# Editing a minibinder against Peroxin-14

The target is Peroxin-14 from Trypanosoma.

Target sequence: GAMAWPEESEKRKRVSSAVQFLHDSRVKITPAANKIQFLKSKGLTTEEVCEAFEKAGQTIPLDEIKKIMN

Starting binder: NSSEEFPEQLDIAQEFIRAFEANPEEFENKEEVKEAAKRFKEEYGIEDLKDFIRVLFPDKEKADKLIKLLERILEEEEQ

Predicted structure:
Amino acid sequence: GAMAWPEESEKRKRVSSAVQFLHDSRVKITPAANKIQFLKSKGLTTEEVCEAFEKAGQTIPLDEIKKIMN
Amino acid sequence: NSSEEFPEQLDIAQEFIRAFEANPEEFENKEEVKEAAKRFKEEYGIEDLKDFIRVLFPDKEKADKLIKLLERILEEEEQ
């Protein structure tokens, strides 16, 4: 996969920024619902939110993510 | 450029929270607070400021109060 066109590049930026956000020490102690709501407000899709939490090493139940994203 | 904004925006939102917690009654009277709020609005917009405060300030009542004070400050600048 590879070299991305603008849409894929924007997805990579969103996910990368989300991972950076989730690693912030102040954000780590924030309730998961608040973090998910924030990422939703920044335009991430459910898949992108799941990827961000996975990359950040934070386990959040998929059902909880889906509930807030819907 | 925009990919580096979250750390800066988080830092600024945290400073608003610290200033509010240190002296809630004088928060909106401090000139440095007013100037910082205007700069944030011009550079990033008020909606981002609210979003970052909500995520960083888990006490919803305090977060809403801080947001309301910032909104009041920024309405005043429209003069």

All structures and changes in binding described here are predictions, not measurements.

## 1. S2N

For S2N, predicted binding to the target is about steady. Neither serine nor asparagine makes a lasting contact from this spot at the start of the binder's helix 1. The starting design remains the incumbent, the best so far, on which each mutant is built and against which it is judged.

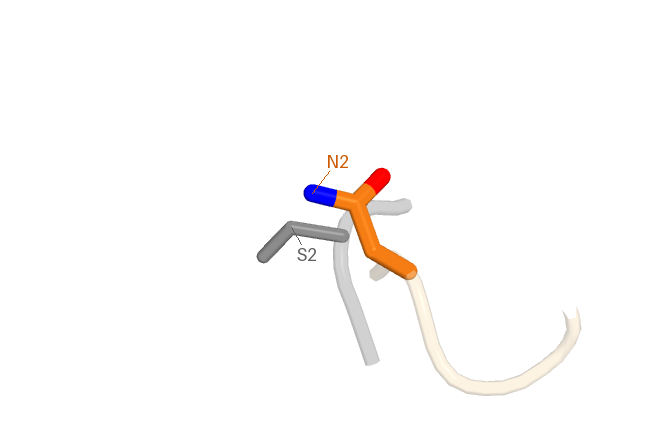
The S2N site, with the old side chain gray and the new one orange; target residues, blue in close-ups, are too distant to appear. Here and below, any dashes link polar atoms that lie close in one sampled model; the description keeps to bonds found in a majority of the models.

## 2. R54Q

R54Q is computed to be a probably neutral change. The binder's Arg54, in helix 4, only grazes target Asn34, and glutamine has no lasting contact. Neighbouring binder Val55 also loses touch with target Lys35, apparently at little cost. The incumbent stays.

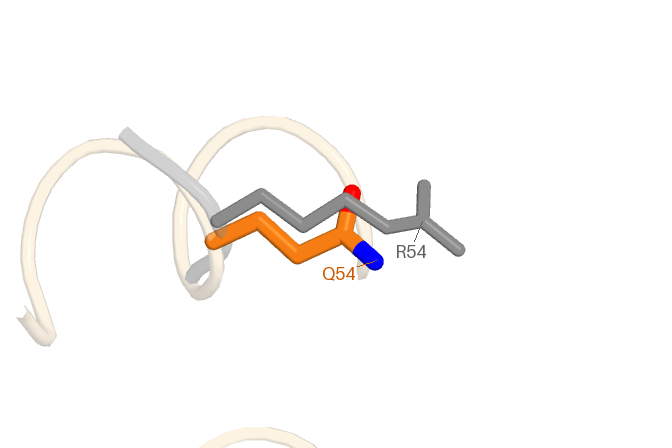
The R54Q site, with no target residue near enough to draw.

## 3. F6V and L10F

My reading of the prediction is that F6V with L10F weakens binding. In the incumbent's helix 1, Phe6 rests against target Ser17, Phe38 and Lys42, while Leu10 meets target Phe21 and Asp24.

The mutant cannot be placed reliably on the target, so its contacts are unknown. Shrinking one side chain while enlarging another may spoil the fit, but neither edit can be blamed alone. Both are dropped.

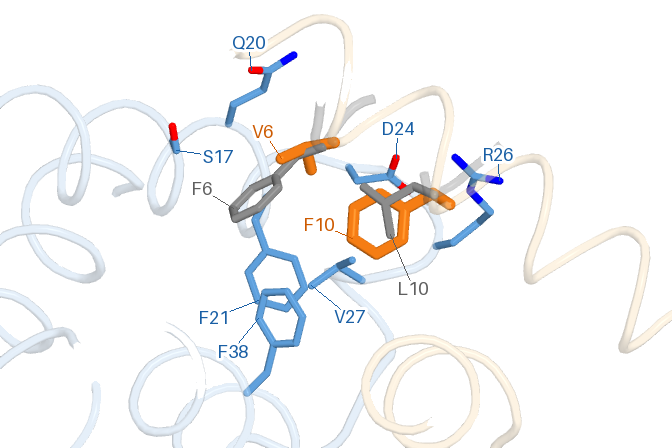
F6V and L10F beside target Ser17, Gln20, Phe21, Asp24, Arg26, Val27 and Phe38.

## 4. Q14Y

The Q14Y mutant's predicted affinity for the target increases. Binder Gln14, in helix 1, lies against target Arg26, and tyrosine keeps that partner. An aromatic ring offers a broad face to arginine's flat, charged end, which may explain the gain. Binder Leu10 also picks up target Val27. This mutant becomes the incumbent.

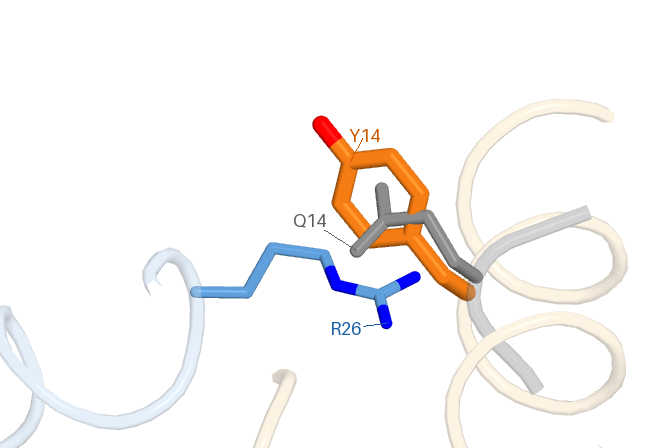
Q14Y beside target Arg26.

## 5. L10Q

With L10Q, the binder is expected to hold the target far less tightly. Binder Leu10 sits against target Phe21, Asp24 and Val27, whereas the glutamine mutant has no dependable bound arrangement. A polar amide is probably a poor substitute on this largely greasy patch. Leucine stays.

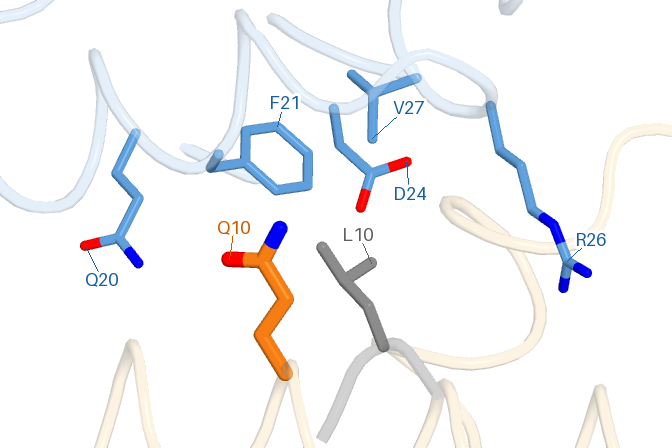
L10Q among target Gln20, Phe21, Asp24, Arg26 and Val27.

## 6. A22E and D51L

Modelling A22E with D51L gives improved binding to the target. Binder position 22, in helix 1, has no lasting contact before or after. In helix 4, binder Asp51 touches target Phe38, hydrogen-bonds to target Ser41 and forms a salt bridge with target Lys42. Leucine gives up the polar bonds and nestles against that same Phe38 and Ser41, while binder Phe6 gains contact with target Lys42.

Covering an aromatic ring with a hydrophobic side chain may be worth more than the salt bridge, though the pairing leaves each edit's share unknown. Both enter the incumbent.

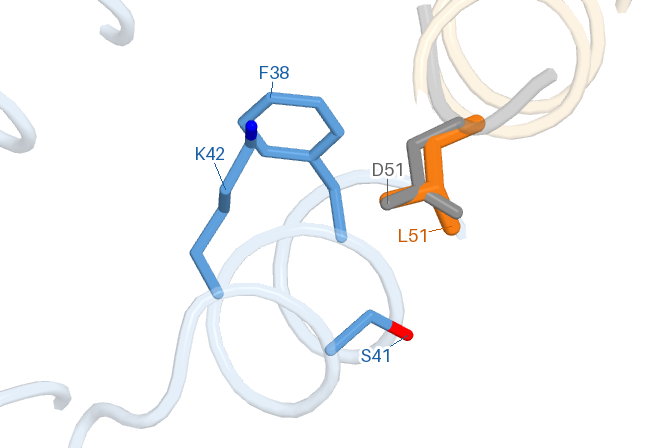
D51L beside target Phe38, Ser41 and Lys42.

## 7. L10V

For L10V, predicted binding is far lower. Of leucine's target partners, valine keeps Phe21 but loses Asp24 and Val27. Binder Leu56 and Pro58 also part from target Arg26 and Pro31, respectively, although binder Phe52 gains target Phe21. Valine is hydrophobic but shorter, so reach seems to matter here too. The edit is discarded.

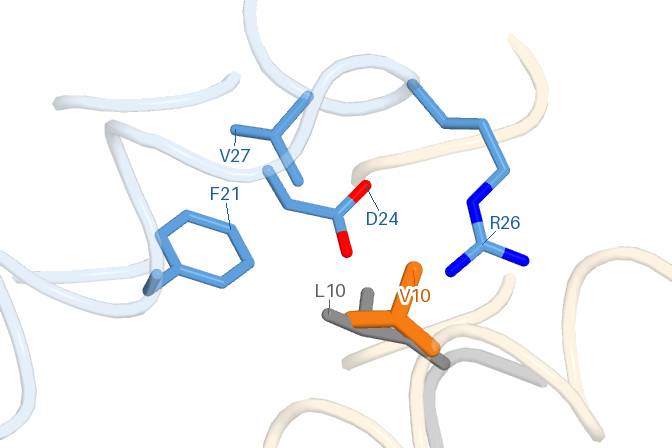
L10V facing target Phe21, Asp24, Arg26 and Val27.

## 8. F6M

F6M is modelled as probably neutral for binding. In the incumbent, Phe6 contacts target Ser17, Phe21 and Lys42, and methionine retains only Phe21. This suggests that a flexible hydrophobic chain can stand in for the ring. With no clear gain, the incumbent is unchanged.

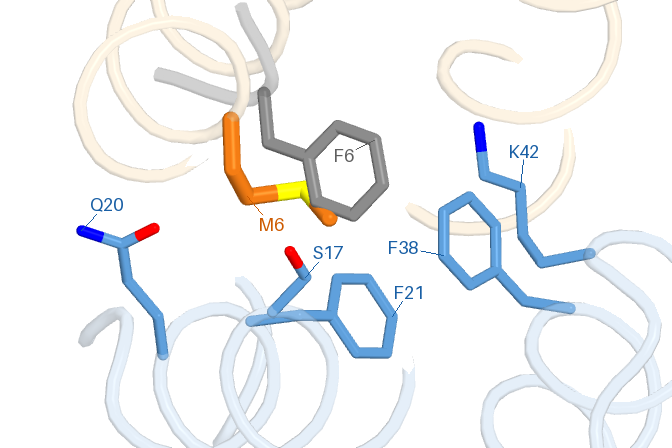
F6M with target Ser17, Gln20, Phe21, Phe38 and Lys42.

## 9. F6L and P7K

Going by the prediction, F6L with P7K strengthens binding. Binder Leu6 keeps target Phe21 and exchanges target Ser17 and Lys42 for Gln20. Next door, binder Pro7 only brushes target Arg26, and its lysine replacement only brushes target Gln20. Binder Leu10 loses target Val27.

Leucine may fit more comfortably, or removing proline may favor a regular helix 1; the contacts do not settle it. Both edits are carried into the new incumbent.

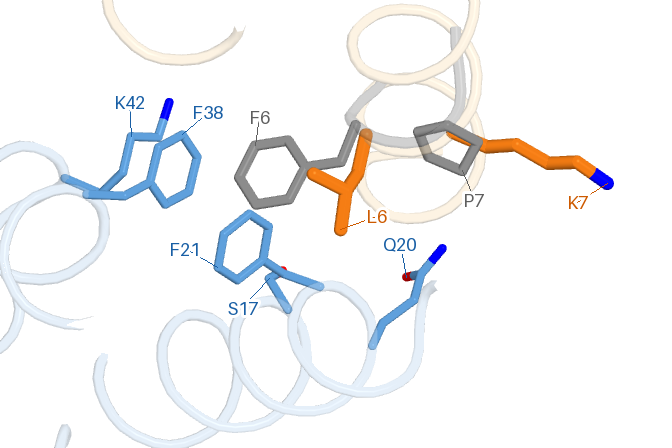
F6L and P7K with target Ser17, Gln20, Phe21, Phe38 and Lys42.

## 10. Q9E and L10V

The computed affinity of the Q9E and L10V mutant falls sharply. Binder position 9, in helix 1, makes no lasting contact as either residue. Valine again holds target Phe21 but misses target Asp24, and a backbone hydrogen bond between binder Ser3 and target Gln20 disappears. Given its earlier showing alone, L10V is the likelier cause. Neither edit is kept.

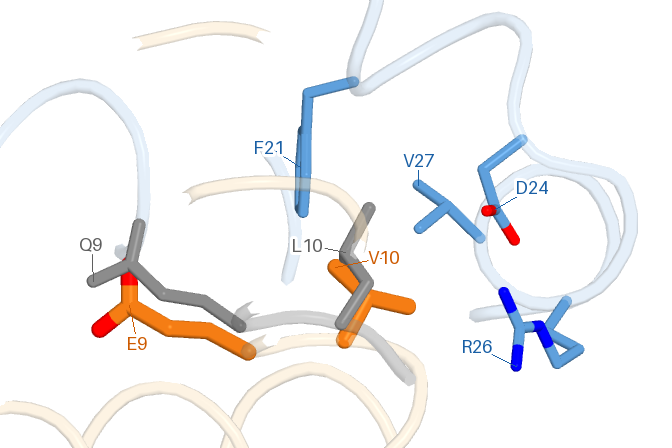
Q9E and L10V with target Phe21, Asp24, Arg26 and Val27.

## 11. L10V

With L10V alone, the current incumbent is expected to bind much more weakly. Contact with target Asp24 is lost once more, and a new one between binder Phe52 and target Phe21 does not appear to compensate. Valine is thus enough for a large predicted loss without Q9E, and leucine remains.

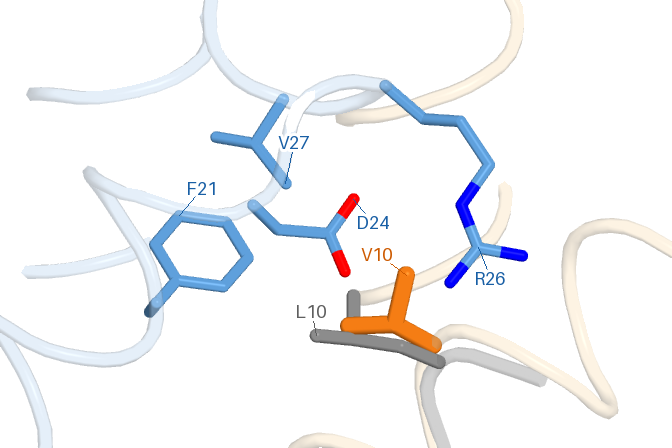
L10V near target Phe21, Asp24, Arg26 and Val27.

## 12. F52L

Modelling F52L gives severely impaired binding. Both side chains reach target Phe38 from helix 4, but their surroundings shift. Binder Ser3 and Leu6 lose their links to target Gln20, and binder Leu51 leaves target Ser41. Meanwhile, binder Leu6 gains target Phe38 and binder Val55 gains target Val27.

The larger ring may brace the two helices in a favorable position against the target. The incumbent keeps Phe52.

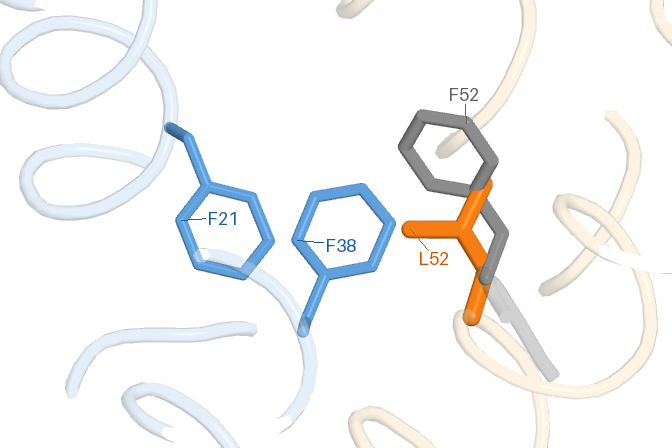
F52L beside target Phe21 and Phe38.

## 13. N29E

For N29E, predicted binding is essentially level. Binder position 29 lies in helix 2 and has no persistent target partner with either side chain, so the added charge probably has little to act on. The edit is not adopted.

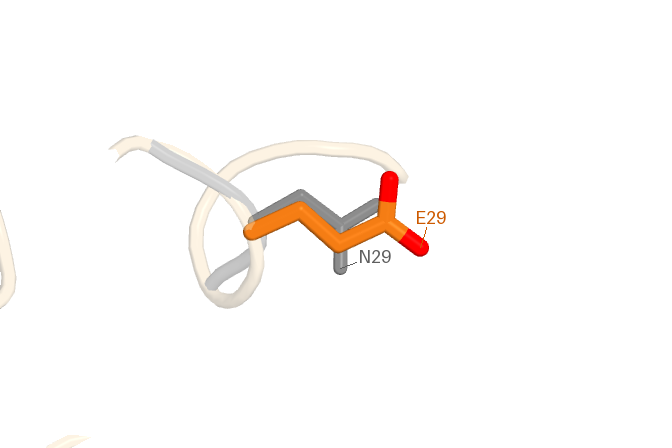
The N29E site, with no target residue close enough to show.

## 14. L6Q and L10G

L6Q with L10G is predicted to make a much poorer binder. Both binder leucines lean on target Phe21, and neither replacement does. Instead, Gln6 of the binder touches target Ser17 and hydrogen-bonds to its backbone, while binder Gly10 makes a backbone hydrogen bond to target Arg26.

Elsewhere, binder Leu51 gains target Lys42 and binder Val55 gains a backbone hydrogen bond to target Thr30, while binder Ser3 loses its own to target Gln20. The new polar bonds seem unable to repay the lost hydrophobic cover, and glycine may also loosen the helix. Both edits are dropped.

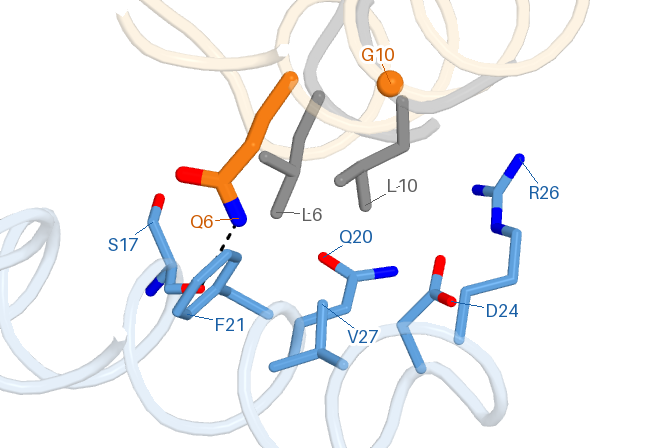
L6Q and L10G with target Ser17, Gln20, Phe21, Asp24, Arg26 and Val27.

## 15. E5D and L51F

I take from the prediction that E5D with L51F greatly weakens binding. Binder Glu5, in helix 1, has no lasting contact, while binder Leu51 lies against target Phe38 and Ser41. The mutant's placement is too uncertain to assign contacts. Phenylalanine may crowd the site, or aspartate may destabilize the helix, but the two effects cannot be separated. The incumbent stands.

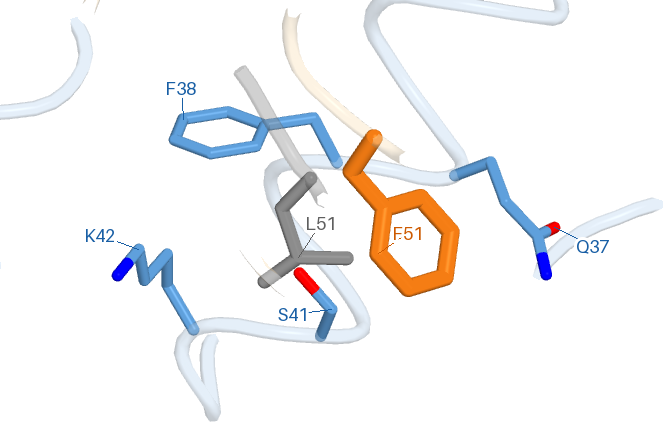
L51F beside target Gln37, Phe38, Ser41 and Lys42.

## 16. L6S

The L6S mutant's predicted affinity drops steeply. Binder Leu6 covers target Gln20 and Phe21, whereas serine merely skims target Ser17. Binder Leu10 regains target Val27, but serine is probably too small and polar to replace the missing packing. Leucine is retained.

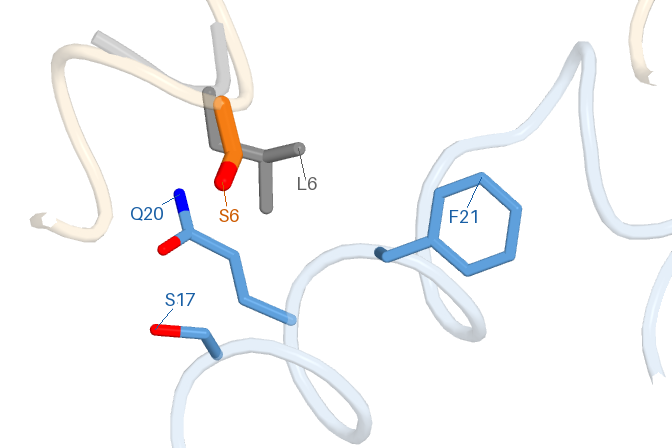
L6S beside target Ser17, Gln20 and Phe21.

## The final design

The best design overall is mutant 9, which carries F6L, P7K, Q14Y, A22E and D51L. It is predicted to bind far better than the start, and its interface is modelled with confidence.

Final sequence: NSSEELKEQLDIAYEFIRAFEENPEEFENKEEVKEAAKRFKEEYGIEDLKLFIRVLFPDKEKADKLIKLLERILEEEEQ

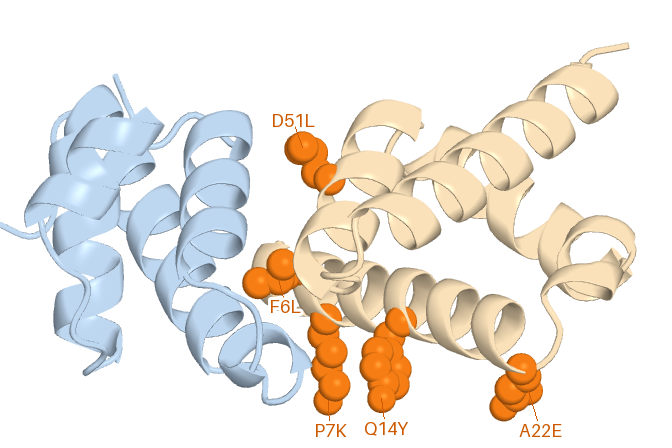
The final complex, with the target pale blue, the binder pale orange and side chains that differ from the start as orange spheres.

## What this target wants

The predictions favor well-fitted hydrophobic cover for target Phe21 and Phe38. On the binder, Leu6 and Leu10 cover the first ring, Leu51 and Phe52 cover the second, and Val55 spans both. Position 10 prefers leucine to everything tried, and position 52 prefers phenylalanine to leucine. Position 6 accepts leucine, phenylalanine or methionine. Leucine looks suitable at 51, though it arrives in a paired edit.

Around this core, binder Tyr14 is favored over glutamine against target Arg26. Binder Asp11 and Asp48 form salt bridges with target Arg26 and Lys42, respectively, but like binder Val55 they are untested by edits.

The predictions argue against short or polar side chains at binder positions 6 and 10, even when new hydrogen bonds appear, and more tentatively against extra bulk at 51. Single edits with little or no target contact, at binder positions 2, 29 and 54, make little predicted difference.